Client: The target is a DUF2541 domain-containing protein from Sphingomonadales: MKILPFLVLSLGATALGTATAAQAQAGWRTVGYKTVSRGSDRDTINLRGNMRDRQIRVCALNRPIHFTRLTVRFQNGGVQDLPVRRILNAGTCTAPQKLNGQRRNIAAVNMTYSRFAPGTLPIIRVQAR

The starting nanobody, numbered sequentially: QVQLQESGGGLVQAGGSLRLSCAASGTTVSRNDMGWYRQAPGKQREWVAGIFSEGGTPYADFVKGRFTISRDNAKNTVFLQMNSLKPEDTAVYYCNRLNQYEKEDYFPWGKGTQVTVSS

Structure prediction before any mutation:
Amino acid sequence: MKILPFLVLSLGATALGTATAAQAQAGWRTVGYKTVSRGSDRDTINLRGNMRDRQIRVCALNRPIHFTRLTVRFQNGGVQDLPVRRILNAGTCTAPQKLNGQRRNIAAVNMTYSRFAPGTLPIIRVQAR
Amino acid sequence: QVQLQESGGGLVQAGGSLRLSCAASGTTVSRNDMGWYRQAPGKQREWVAGIFSEGGTPYADFVKGRFTISRDNAKNTVFLQMNSLKPEDTAVYYCNRLNQYEKEDYFPWGKGTQVTVSS
């Protein structure tokens, strides 16, 4: 009576429905966004953290912004600094960064940035996959 | 291959309203962060409004309170309701994906739809 299956392949689990192979190539999800506060050189985007992600990037939506520091806080309290290397032009993102510990729930992104000229406030998006 | 087709533009007096449509094929708008951009003659294309796959709808300061972005997933279409139009809103309007790490992260641009607001 052994026609039984190994299941194992039940894998669905495995499934990897993870964002790894397919999702990493197919697209980034915006997991949080915020309009920068007027008169501030720092801000925090709090995230819902409802999915486990392997990579993060931070994007300038509507105008250029120069980050001087970016820090990710995970739901378990861990912290990871992200490299900041250049001004992001409107509509561009930082290079993708792997999250420490592979699949993580992101609780917040803390940002510090150079001053920007008066006018439209920058909108920053956090994307993950 | 993705194609985006904008429509709904036209000539309208200041204070009037228009509703723009962006019909998409070759992609699912609800799985993308989508947005509207506009370009006036001699100016660079500028972002106007966005709708994220997970629900957020940010707006540029110059249109906040006057424009509303939405989508109809069954029609695979993104909309821009434009109220209280001003002559400064005169431009060709385009839809596309919001993300851009590389130039190729955009879908191919459509022809756009002209909005002309007379005073």
């Amino acid at each position: 009576m052994k026609i039984l299956p190994f299941l194992v392949l039940s894998l669905g689990a495995t499934a990897l429905g993870t964002a790894t192979a397919a999702q990493a190539q197919a697209g980034w999800r915006t997991v949080g966004y915020k309009t920068v506060s007027r008169g501030s050189d720092r801000d925090t985007i709090n995230l819902r953290g409802n999915m486990r992600d392997r990579q993060i990037r931070v994007c300038a939506l509507n105008r250029p912004i120069h980050f001087t520091r970016l820090t990710v806080r995970f739901q378990n309290g861990g912290v990871q600094d992200l490299p900041v290397r250049r001004i992001l032009n409107a509509g561009t993102c930082t290079a993708p960064q792997k999250l420490n510990g592979q699949r993580r729930n992101i609780a917040a992104v803390n940002m510090t940035y150079s001053r920007f000229a008066p006018g439209t406030l920058p909108i920053i998006r956090v994307q993950a996959r | 291959q993705v194609q985006l087709q904008e429509s709904g533009g036209g000539l309208v007096q200041a204070g009037g309203s228009l509703r723009l449509s962006c019909a998409a094929s070759g992609t699912t708008v609800s799985r993308n962060d989508m947005g509207w951009y506009r370009q006036a003659p001699g100016k660079q294309r500028e972002w106007v409004a966005g709708i994220f796959s997970e629900g957020g709808t940010p707006y540029a300061d110059f249109v906040k309170g006057r424009f509303t972005i939405s989508r109809d997933n069954a029609k695979n279409t993104v909309f821009l309701q434009m109220n209280s139009l001003k002559p400064e809103d005169t431009a060709v309007y385009y839809c596309n994906r919001l993300n851009q790490y590389e130039k190729e992260d955009y879908f191919p641009w459509g022809k756009g739809t002209q909005v002309t607001v007379s005073s």

Consultant: No binder here has been made or tested; structures and binding effects alike are predictions.

Client: Nanobody E54, in CDR2, forms a salt bridge with target R29, and Q100, in CDR3, a backbone hydrogen bond with target G91. True or false: E54D with Q100G boosts affinity.

Consultant: False; predicted affinity stays about level. D54 pairs with target R48 instead, perhaps replacing the lost bridge, while G100 only grazes the target. The starting design remains the template.

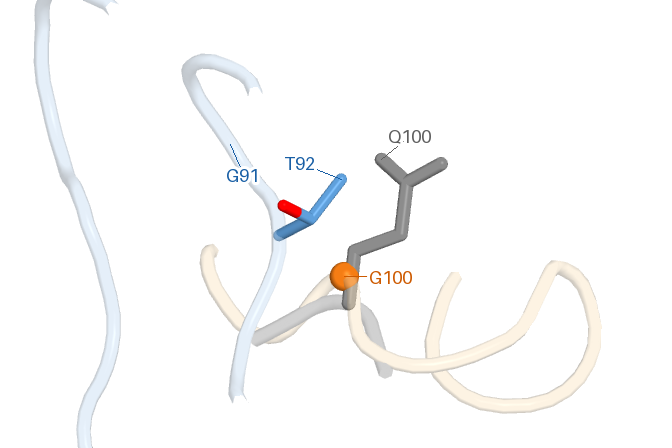
Q100G near target G91 and T92, with old side chains gray, new ones orange and target residues blue. Each close-up shows one of several predicted models, with close polar atoms joined by dashes; the text counts only contacts that most of the models share.

Client: F52, in CDR2, rests against target T30, Y33 and R125. Does F52Y make a better or worse binder?

Consultant: A far worse one is predicted, with no reliable pose. The site may lack room or a partner for the added hydroxyl.

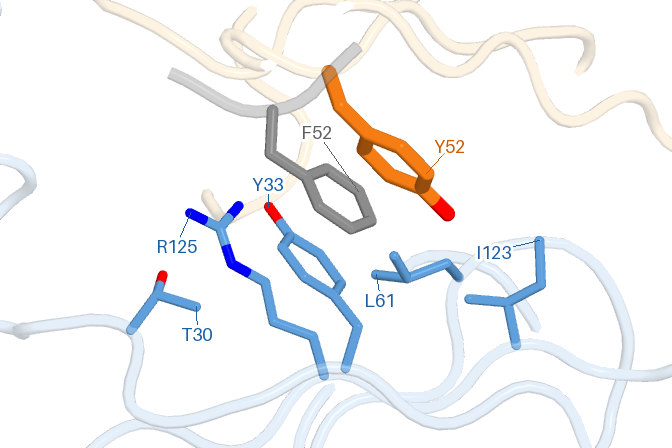
F52Y with target T30, Y33 and R125.

Client: Y101, in CDR3, lies along target C93 through P96. Indicate whether Y101P raises, lowers or preserves binding.

Consultant: It raises predicted binding and gives the new template. P101 meets target R57, T92 and C93, and the nanobody shifts. Its E54 and T57 gain hydrogen bonds to target T30 and Y33, and its D61 a salt bridge to target R38, though its D33 and L98 lose contacts. The benefit may come from this repositioning more than from proline's own packing.

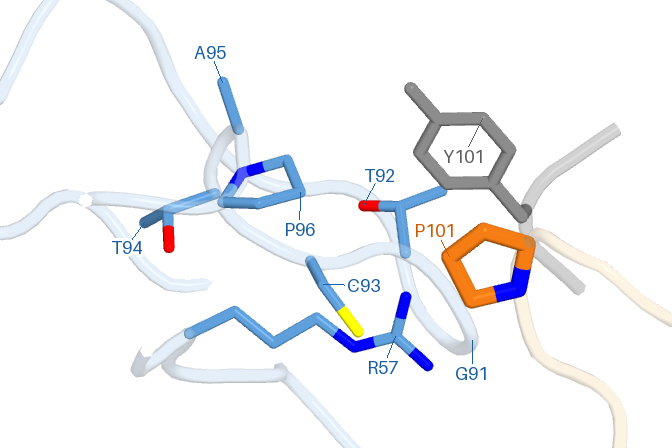
Y101P with target R57 and G91 through P96.

Client: E54 touches target R29 and bonds to target T30; T57, also in CDR2, bonds through its backbone to target Y33. Which way does binding move with E54D and T57G?

Consultant: Sharply downward in the prediction, leaving the pose uncertain. Aspartate shortens the reach and glycine may loosen the loop; either could be responsible.

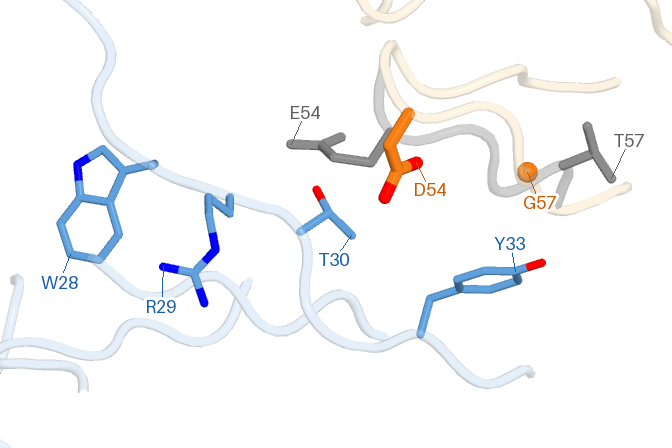
E54D and T57G with target R29, T30 and Y33.

Client: F52 still sits against target T30, Y33 and R125, and P101 against target R57, T92 and C93. Gain, loss or no change from F52W with P101Q?

Consultant: A large predicted loss, without a dependable pose. Tryptophan may be too bulky, but glutamine's share cannot be separated.

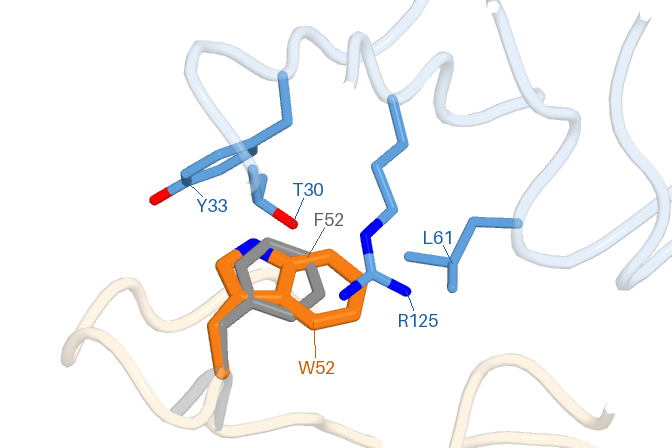
F52W with target T30, Y33 and R125.

Client: G26, in CDR1, has no lasting target contact, while F52 has those same partners. Would a variant with G26Y and F52Y bind less well than the template?

Consultant: Yes, far less well, the prediction says, and no convincing pose emerges. F52Y alone did this earlier, so it probably suffices here.

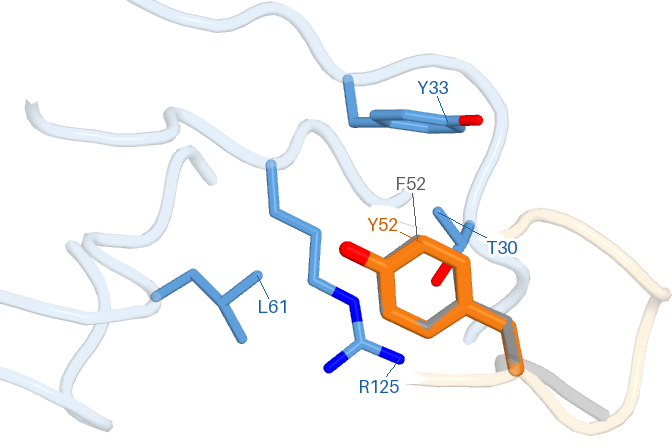
F52Y with target T30, Y33, L61 and R125.

Client: T28, in CDR1, makes no steady contact; Q100 now hydrogen-bonds to target R125 and Q127. True or false: T28I with Q100H boosts affinity.

Consultant: True, predicted affinity goes up, and both join the template. Yet I28 makes no steady contact either, H100 only brushes target R57 and G91, and framework W47 leaves target L61. The contacts don't explain the gain, and neither substitution can take sole credit.

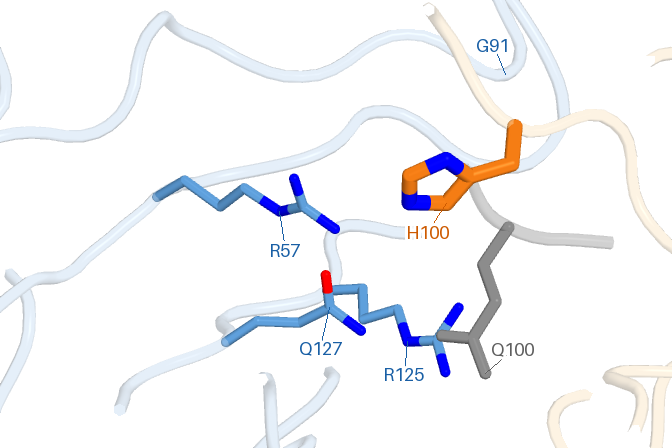
Q100H with target R57, G91, R125 and Q127.

Client: F52 now contacts target L61 as well as T30, Y33 and R125. Is the binder better or worse with F52L?

Consultant: Much worse, by prediction, with no trustworthy pose. Leucine is hydrophobic but lacks the flat ring. Together with the tyrosine result, this suggests a site closely fitted to phenylalanine.

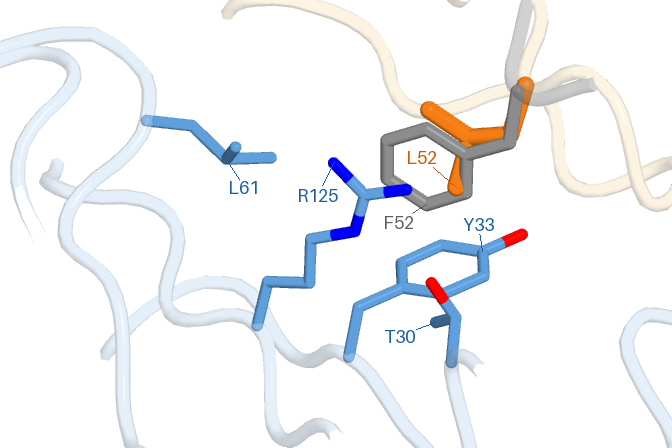
F52L with target T30, Y33, L61 and R125.

Client: In CDR2, G56 skims target Y33 and T57 keeps its backbone bond to it. Does G56S with T57S raise, lower or preserve binding?

Consultant: It greatly lowers predicted binding, and the pose is unresolved. The loop may need glycine's backbone freedom, threonine's branching, or both.

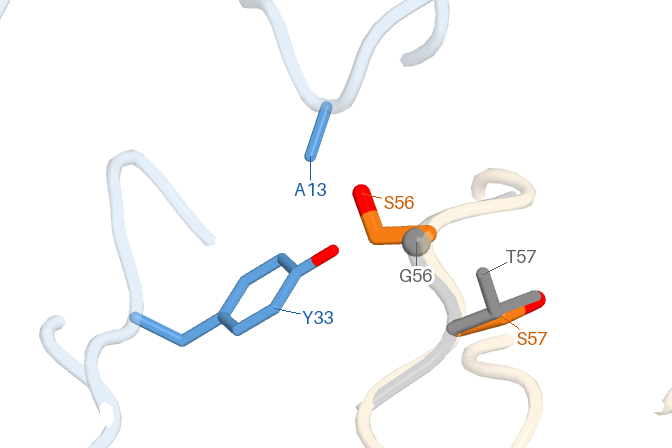
G56S and T57S with target A13 and Y33.

Client: N99, in CDR3, lightly touches target G91. In which direction does N99Q move binding?

Consultant: Upward: predicted binding improves, and this variant becomes the template. The pose shifts, but the longer Q99 only grazes target A90 and G91, so its contacts offer little explanation.

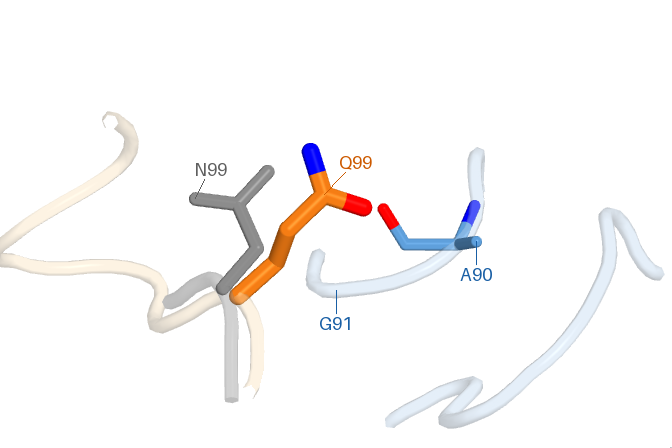
N99Q with target A90 and G91.

Client: P101 now leans on target C93. Gain, loss or no change from restoring tyrosine with P101Y?

Consultant: Essentially no predicted change, so proline stays. Y101 meets target R57, T92 and C93 and forms a backbone hydrogen bond with target G91. Proline's earlier advantage apparently depends on the surrounding sequence and pose.

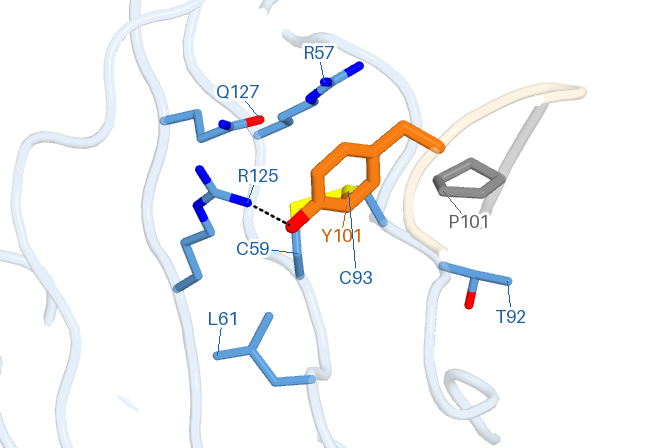
P101Y with target R57, T92 and C93.

Client: H100 makes only slight contact with target G91. Would the H100P variant bind less well than the template?

Consultant: Yes, it is expected to bind far less well. P100 has no steady contact, the pose moves, and nanobody E54 loses a hydrogen bond to target T30. A second consecutive proline may constrain CDR3 enough to disturb the wider interface.

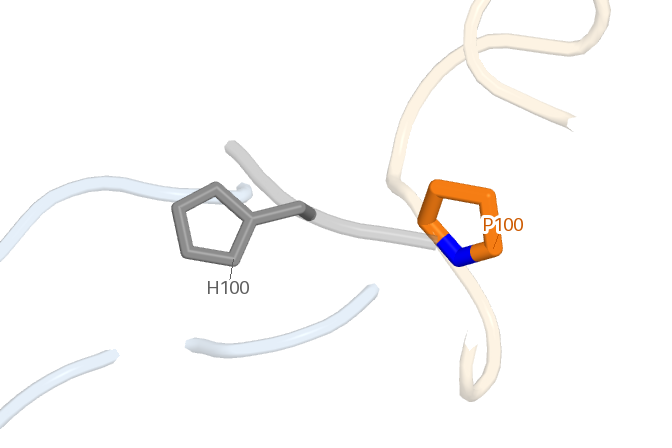
H100P in the nanobody, with no target residue close enough to draw.

Client: D33, in CDR1, forms a salt bridge with target R125; P58, in CDR2, nestles against target Y33, L61 and I123. True or false: D33E with P58E boosts affinity.

Consultant: False; predicted affinity drops steeply, with no credible pose. A charge probably suits that hydrophobic patch poorly, but lengthening D33 could also be responsible.

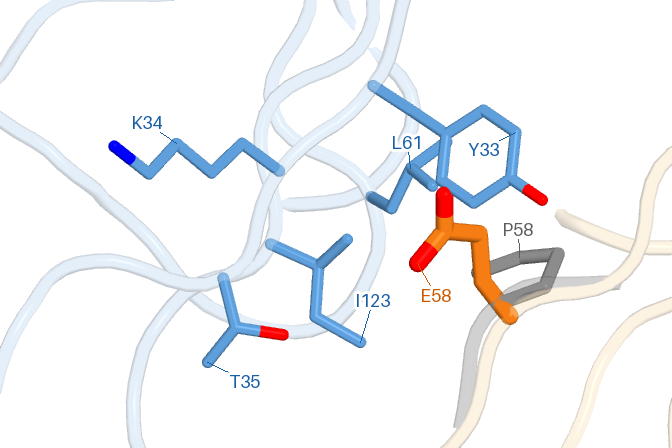
P58E with target Y33, L61 and I123.

Client: Take D33 alone, with its bridge to target R125. Does D33E make a better or worse binder?

Consultant: A far worse one in the prediction. E33 keeps the bridge and adds a hydrogen bond to target Q25, but nanobody E54 loses its own bridge to target R125 and a hydrogen bond to target T30. The extra length seems to upset how both acids share the arginine. D33E could thus explain the previous loss, leaving the effect of P58E unknown.

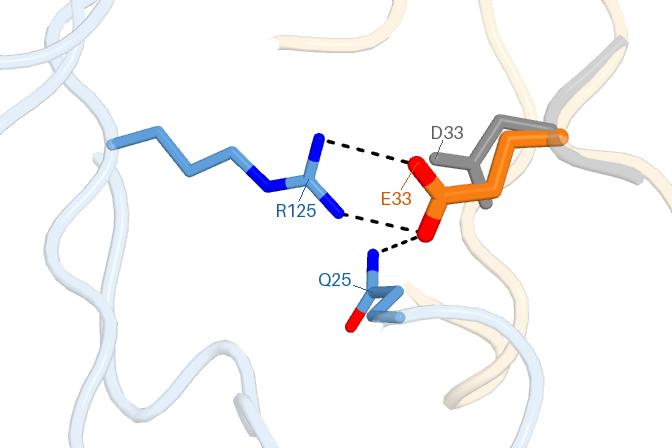
D33E with target Q25 and R125.

Client: Back to P101, against target C93. Does P101F raise, lower or preserve binding?

Consultant: It roughly preserves predicted binding, and the template stands. F101 makes a backbone bond with target G91 and nanobody E54 gains packing on target T30, while nanobody E102 loses its salt bridge to target R57. These changes may cancel.

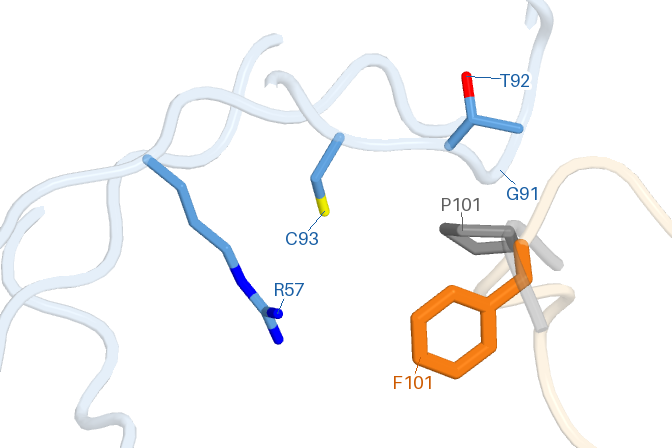
P101F with target R57, G91, T92 and C93.

Client: E54 hydrogen-bonds to target T30 and bridges to target R125; P101 touches target C93. Which way does binding go with E54D and P101A?

Consultant: Steeply downward, as modelled. The pose shifts, D54 merely brushes target T30 through G32, and A101 hardly reaches target R57. Aspartate may be too short for this arrangement, although it was tolerated in the first variant and alanine may contribute.

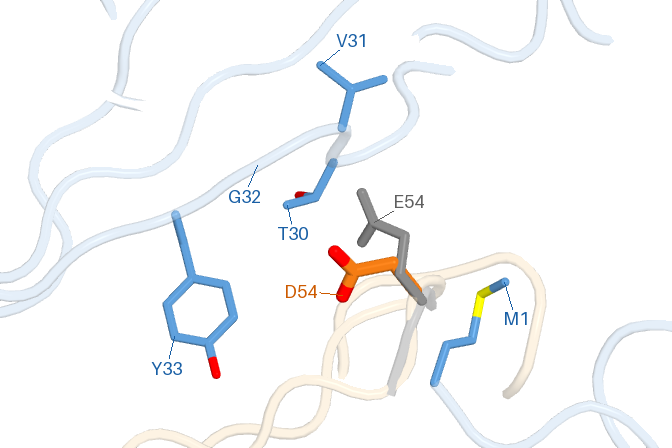
E54D with target T30, V31 and G32.

Client: Which design is best overall?

Consultant: The one carrying T28I, N99Q, Q100H and Y101P, predicted to bind far better than the start, with a confidently modelled interface: QVQLQESGGGLVQAGGSLRLSCAASGTIVSRNDMGWYRQAPGKQREWVAGIFSEGGTPYADFVKGRFTISRDNAKNTVFLQMNSLKPEDTAVYYCNRLQHPEKEDYFPWGKGTQVTVSS

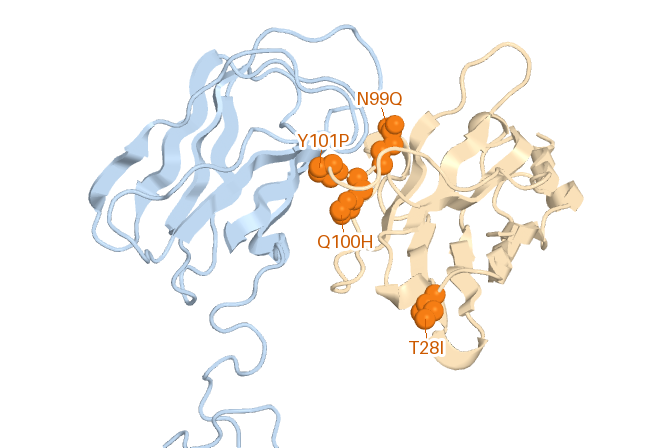
The final complex, target pale blue and nanobody pale orange, with side chains that differ from the start as orange spheres.

Client: What does this target want from a binder?

Consultant: The predictions favor phenylalanine at nanobody position 52, against target T30, Y33, L61 and R125, and two acids around target R125: a short D33 and, less certainly, a longer E54. They favor keeping G56, T57 and P58 beside target Y33, though none was changed alone.

Nanobody W47 packs against target N62 and I123, F62 against target T120, and D61 and E102 pair with target R38 and R57; these positions were never varied. In CDR3, Q99 is favored, and position 101 accepts proline, tyrosine or phenylalanine in the final setting.

The clearest things to avoid are tyrosine or leucine at 52, glutamate at 33 and proline at 100. Even a substitution that keeps charge or hydrophobicity can carry a large predicted cost when it changes shape.